Interviewer: The target is the peptidase S24/S26A/S26B/S26C domain-containing protein from a Marinimicrobia bacterium.

Target sequence: MEQEGVLQRMRGKNGKRALSLLEQHINNRLPLLGLIAAGHPLEVFEDSEYMDVPPQYIKLENYVLKVNGNSMIDDQIRDGDYVIVKRTETANKGDTVVALVNNEATLKRYYLGDKGVELHPQNQDFDIIHVNPADDFQINGIVLAVLREYS

Starting minibinder: SMTALERIEKAMAEVKALGPKYSGLYIDLFALRFYLQTYGPSEEVESRLRELERATEEAKAAQ

The predicted pose of the binder on its target:
């Protein structure tokens, strides 16, 4: 199987494989969209920032957020961590979601209880959010991975 | 005719004007613009852009 066009012309003996490996290295980037902090609107950065991620996460629907706060610390998501998020409007029980409740972003574990949607912090110092029928609620995505950089 | 980048930016402006209720759609367009600028055009990008354009038109019609 061969790629078309200019890339094929640029390859050497193993050029197709070599160019593909170089392209993966150069282009293992997801958009770093902004900050997520409980009780605040999602802060989207003005400039396109990015984060290098493992290649399996390079998808059209994936993006990265920086976490501000400790509502999920028992799930090993801490203030200053990065989360790789898959954009989706649906979630399964127990998923960690990026959700918008009345235009405020939150990072919580998703459950569907007897009285509707519940968004659970994983930190006893924070309260469960009970989503009321009158609330403007949407799931923005689910967390696929947590990344933490040490200088 | 409009390029993919011009179409994305048009949709972003339209969605931004609709307000924060549609921040999810704005995020999708912002991420797609990043993907297009980083990895170049593709059928995958075009297919996603058409989905987001339809969602933008639906959001506008709901006003």
């Amino acid at each position: 199987m061969e790629q078309e066009g200019v890339l094929q012309r640029m390859r050497g003996k193993n050029g197709k494989r070599a160019l593909s490996l170089l392209e993966q290295h150069i282009n293992n980037r997801l958009p770093l969209l902004g900050l997520i902090a409980a009780g605040h609107p999602l802060e989207v950065f003005e400039d396109s920032e990015y984060m290098d991620v493992p290649p399996q996460y390079i998808k059209l629907e994936n993006y990265v957020l920086k976490v501000n706060g400790n509502s999920m610390i028992d799930d090993q998501i801490r203030d200053g961590d990065y989360v790789i998020v898959k954009r989706t409007e649906t979630a399964n029980k127990g998923d960690t979601v990026v959700a918008l409740v009345n235009n405020e972003a939150t990072l919580k574990r998703y459950y569907l209880g007897d009285k509707g949607v519940e968004l659970h912090p994983q930190n006893q110092d924070f309260d469960i959010i009970h989503v009321n029928p009158a609330d403007d609620f949407q799931i923005n995505g689910i967390v696929l991975a947590v990344l933490r950089e040490y200088s | 005719s409009m390029t993919a980048l011009e179409r994305i930016e048009k949709a972003m402006a339209e969605v931004k004007a609709l307000g924060p209720k549609y921040s999810g759609l704005y995020i999708d367009l912002f991420a797609l613009r990043f993907y297009l600028q980083t990895y170049g055009p593709s059928e995958e990008v075009e297919s996603r852009l058409r989905e987001l354009e339809r969602a933008t038109e639906e959001a506008k019609a709901a006003q």

Every structure and binding effect discussed here is computed rather than measured.

What does the binder replacement F34Y do?

Designer: F34, on the binder's second helix, rests against target R29, L30, P31 and Y50. Predicted binding is much weaker with tyrosine. The ring keeps L30, P31 and Y50 but loses R29, perhaps because the added hydroxyl is hard to accommodate.

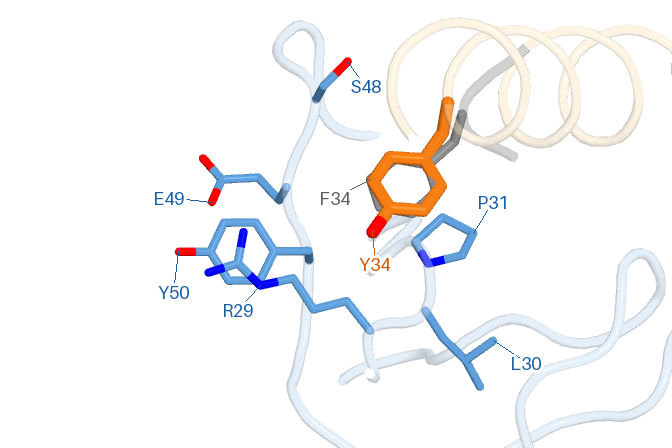
F34Y beside target R29, P31 and Y50, with the old side chain gray, the new one orange and target residues blue. Here and below, any dashes link polar atoms that lie close in one sampled model; some don't hold up in repeat predictions, and the text doesn't count them.

Interviewer: And F34H, in that same patch?

Designer: This is computed to be strongly unfavorable. Histidine reaches only target P31 and Y50, so the smaller, more polar ring probably covers too little surface in this pose.

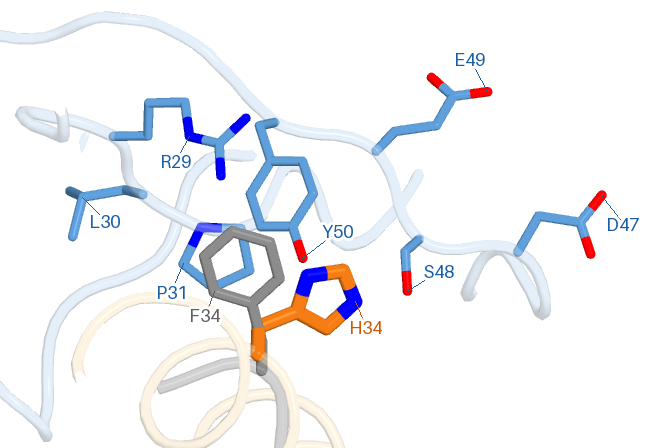
F34H near target R29, L30, P31 and Y50.

Interviewer: What about P20I+R48L?

Designer: Binder P20, in a loop, touches target N103, while R48, on the third helix, grazes L60 and R87. The pair is predicted to be very damaging. The binder docks differently, with I20 against target L35, L65 and L100, its backbone hydrogen-bonded to N140, and L48 against M10. The added hydrophobic groups may encourage a poorer arrangement.

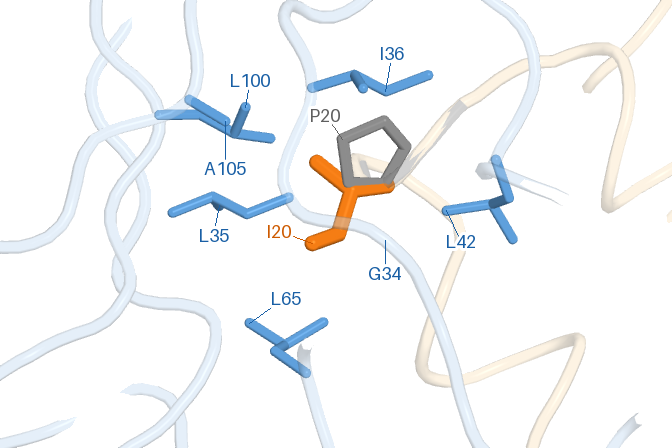
P20I, with the old binder laid onto the new pose, near target L35, L65 and L100.

Interviewer: How does G24E fare?

Designer: Binder G24 lies just within reach of target R87, Q138 and N140. Predicted binding is weaker. Glutamate forms a salt bridge with R87 and a hydrogen bond to N140, but binder P20 loses N103 and I27 loses Y63. A side chain here may prevent close seating.

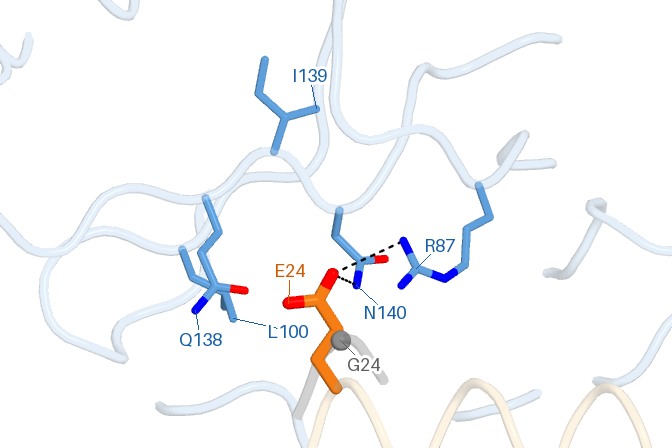
G24E near target R87, Q138 and N140.

Interviewer: Suppose F34W is next.

Designer: The incumbent is still the starting design, with F34 on target R29, L30, P31 and Y50. Tryptophan is computed to be unfavorable, though less so than tyrosine or histidine. It keeps those partners, adds S48 and hydrogen-bonds to the E49 backbone, so the contacts do not explain the loss.

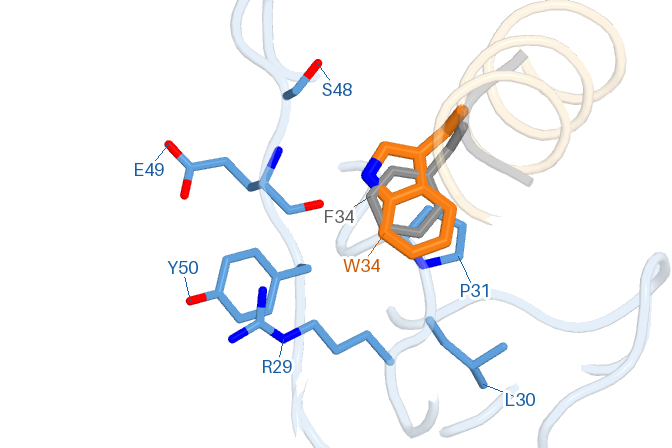
F34W among target R29, P31, S48, E49 and Y50.

Interviewer: What happens with Y39F?

Designer: Binder Y39 hydrogen-bonds to the backbone of target N27 and R29 and leans on N27 and I58. Predicted binding is far weaker. Without the hydroxyl those bonds vanish, and the ring lies against E23, Q24 and N27. New contacts elsewhere, including a salt bridge from binder K16 to target E46, apparently cannot compensate.

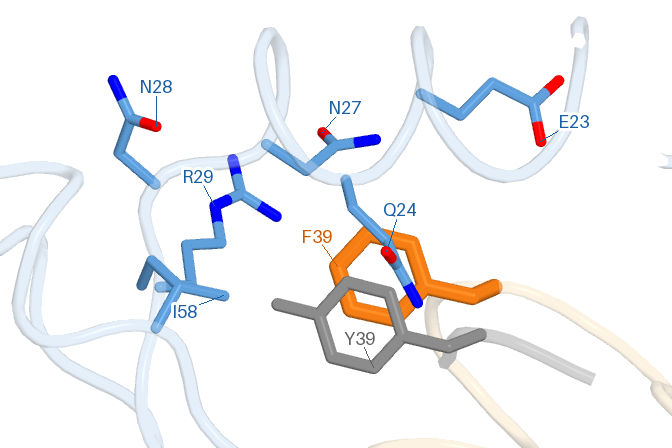
Y39F near target E23, Q24, N27 and R29.

Interviewer: And F34S+Y39N?

Designer: These replace the ring on target P31 and Y50 and the ring bonded to N27 and R29. The step is predicted to be severely damaging. No reliable docked arrangement emerges, plausibly because too much aromatic surface disappears at once.

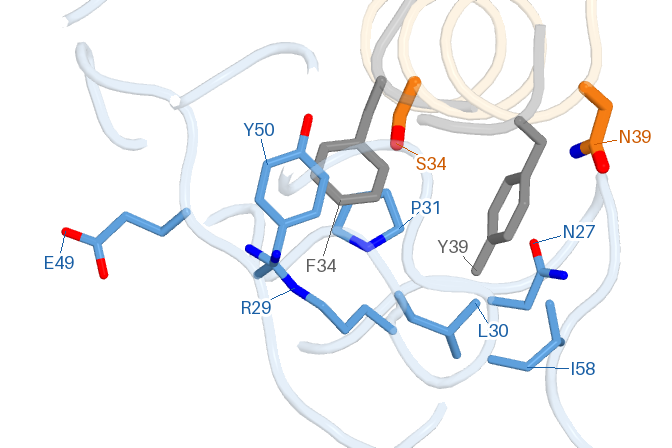
F34S+Y39N with target N27, R29, P31 and Y50.

Interviewer: What does A31L+T38S do?

Designer: Binder A31 only brushes target P31, and T38 only brushes N27. The pair is predicted to be advantageous and becomes the incumbent. L31 nestles against target E61, Y63 and R87, while S38 has no consistent partner. The pose shifts: binder P20 gains P41, Y26 gains L33 and V44, and Y39 loses its bond to N27. Leucine may fill space that alanine leaves empty, although this step cannot separate the two replacements.

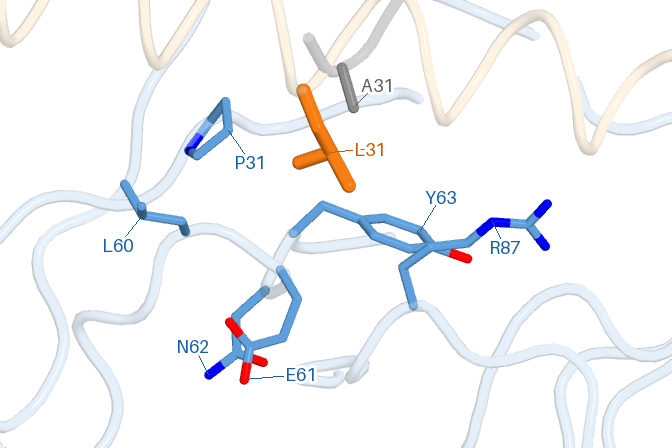
A31L near target E61, Y63 and R87.

Interviewer: From there, S38Q?

Designer: Binder S38 has no lasting target contact, and glutamine is predicted to be tolerated, with about equal binding. It merely skims target E23 and I26, probably too lightly to matter. The incumbent keeps serine.

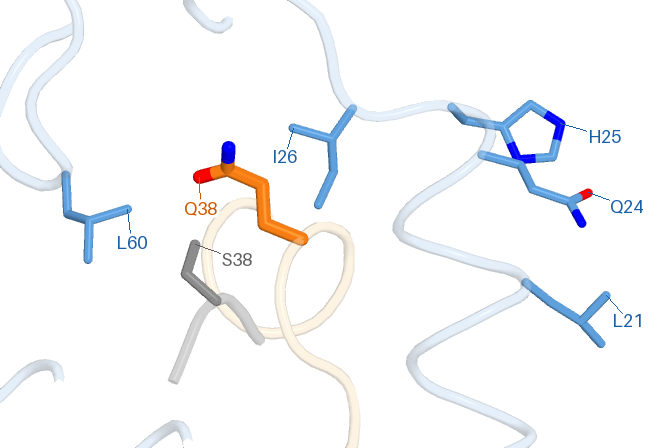
S38Q near target Q24, H25 and I26.

Interviewer: How about Y26W+G40L?

Designer: Binder Y26 lies on target L33 and V44, and G40, in a loop, has no regular partner. This is computed to be highly unfavorable. The pose moves, W26 keeps only V44, and L40 meets target L21. Losing L33 could be responsible, as could losing glycine's flexibility.

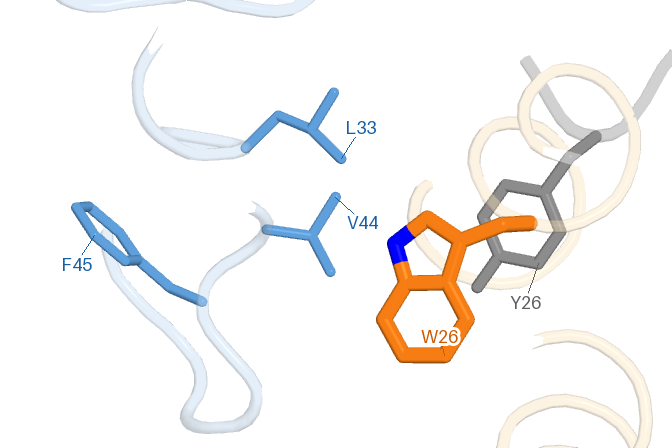
Y26W beside target L33, V44 and F45.

Interviewer: What does L31A show?

Designer: It removes the leucine touching target E61, Y63 and R87 while keeping S38. Predicted binding is much weaker. Alanine scarcely reaches P31 and L60, the pose shifts, and binder P20 and Y26 lose P41 and L33, respectively. This isolates leucine's contribution and suggests that its bulk helps position the whole helix.

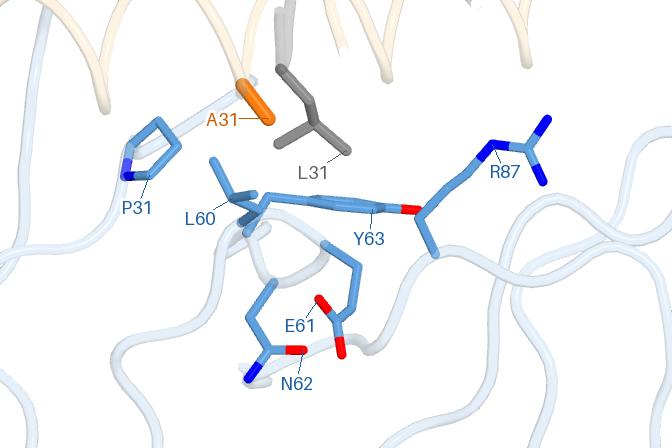
L31A near target P31, L60, Y63 and R87.

Interviewer: And P20H+S23A?

Designer: Binder P20 sits against target P41 and N103, and S23 hydrogen-bonds to N140. The step is predicted to be damaging. H20 keeps N103 and bonds to D136 and, through its backbone, Q138, but loses P41. A23 cannot make serine's bond. The pose shifts, pulling binder Y26 off L33 and I27 off R87. Either replacement could be the cause.

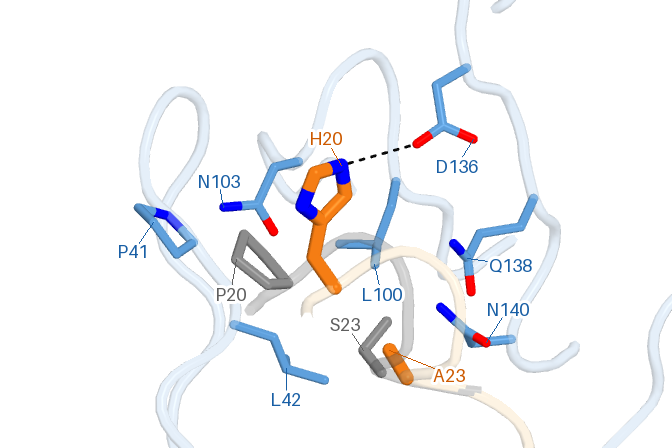
P20H+S23A near target P41, N103, D136 and N140.

Interviewer: What about P20S+Q37N?

Designer: Binder P20 again starts on target P41 and N103, while Q37 lightly touches Y50. Predicted binding is weaker. S20 hydrogen-bonds to N103 and, through its backbone, Q138, while N37 finds no stable partner. The shifted pose again loses the P41 contact, Y26 on L33 and I27 on R87. Proline's rigidity may matter, though it is never replaced alone.

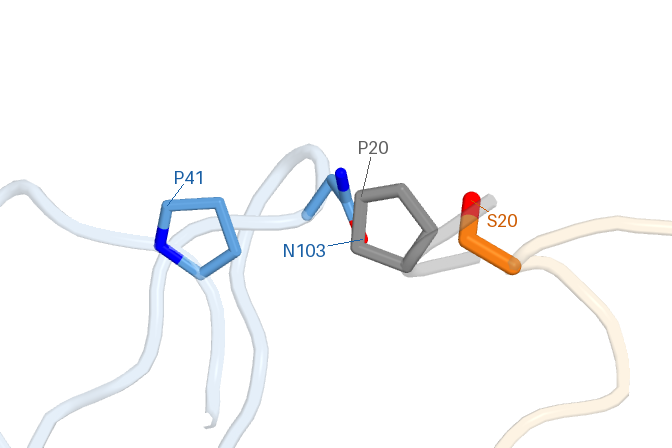
P20S beside target P41 and N103.

Interviewer: What does F34H do on this incumbent?

Designer: Here F34 touches only target P31 and Y50. Histidine is computed to be favorable, and this design becomes the incumbent. H34 keeps the same partners, so contacts alone do not explain the gain. Earlier, this replacement cost contacts with R29 and L30. Now those are already absent, and a smaller polar ring may suit the remaining site.

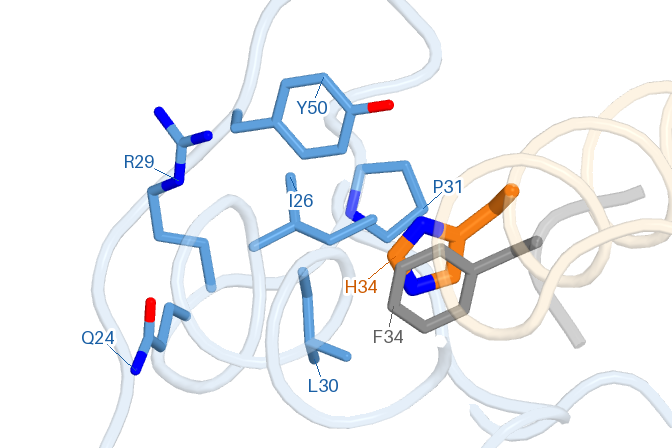
F34H near target I26, P31 and Y50.

Interviewer: And Y39Q?

Designer: Binder Y39 now rests on target L60. Glutamine is predicted to be tolerated, leaving binding about unchanged, and it also touches L60. With the original backbone hydrogen bonds gone, tyrosine seems less important in this pose. The incumbent retains Y39.

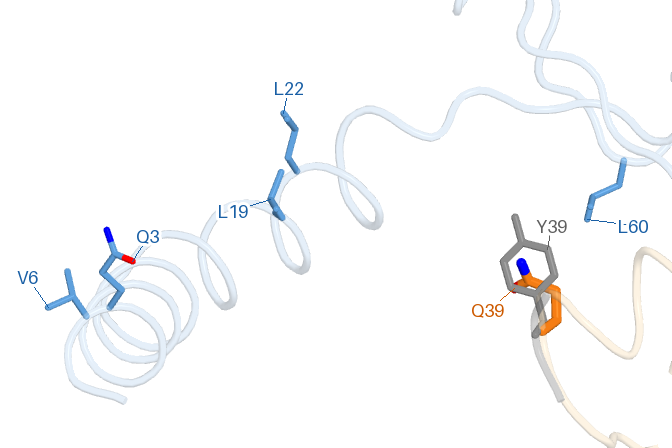
Y39Q near target L22 and L60.

Interviewer: What happens with F30H+R33Q?

Designer: Binder F30 covers target P31 and L33, and R33 just reaches S48. The pair is computed to be unfavorable. H30 keeps only L33, while Q33 still grazes S48. The pose shifts, and binder G24, Y26 and Q37 lose Q138, L33 and Y50, respectively. A polar ring may suit this hydrophobic patch poorly, but the two effects are not separated.

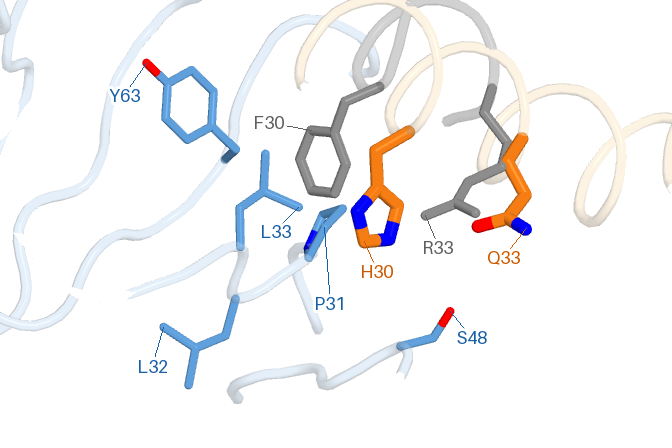
F30H+R33Q near target P31, L33 and S48.

Interviewer: Which design is best overall?

Designer: The one carrying A31L+F34H+T38S. Its predicted binding is far stronger than the starting design's, and its interface is modelled with confidence.

Final sequence: SMTALERIEKAMAEVKALGPKYSGLYIDLFLLRHYLQSYGPSEEVESRLRELERATEEAKAAQ

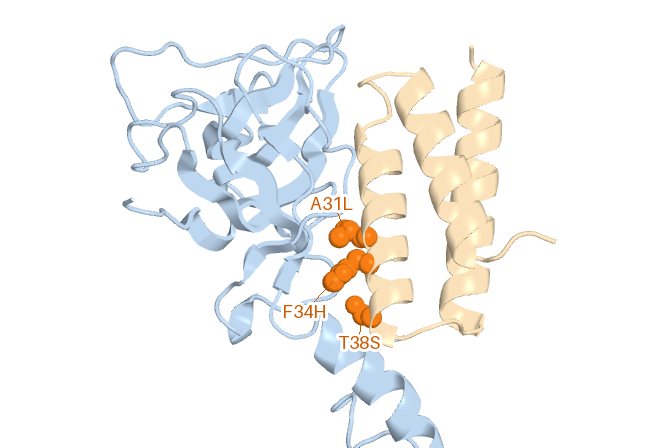
The final complex, with the target pale blue, the binder pale orange and side chains that differ from the start as orange spheres.

Interviewer: So what does this target want from a binder?

Designer: The predictions favor a helix with a largely hydrophobic face: leucine at binder position 31 against target E61, Y63 and R87, isoleucine at 27 on L33 and Y63, and aromatic rings at 26 and 30 over L33, V44 and P31. Position 34 needs a ring on target P31 and Y50, with histidine preferred once L31 and S38 are present.

At the polar end, the favored design keeps binder P20 on target P41 and N103, S23 bonded to N140, G24 with its backbone bonded to R87 and Q138, and D28 paired with R87. Positions 38 and 39 accept glutamine in the shifted pose.

The predictions argue against shrinking L31, putting glutamate at 24 or, in the starting pose, enlarging the ring at 34. Extra hydrogen bonds do not ensure a gain when packing is lost, and a replacement's value can reverse when the pose changes.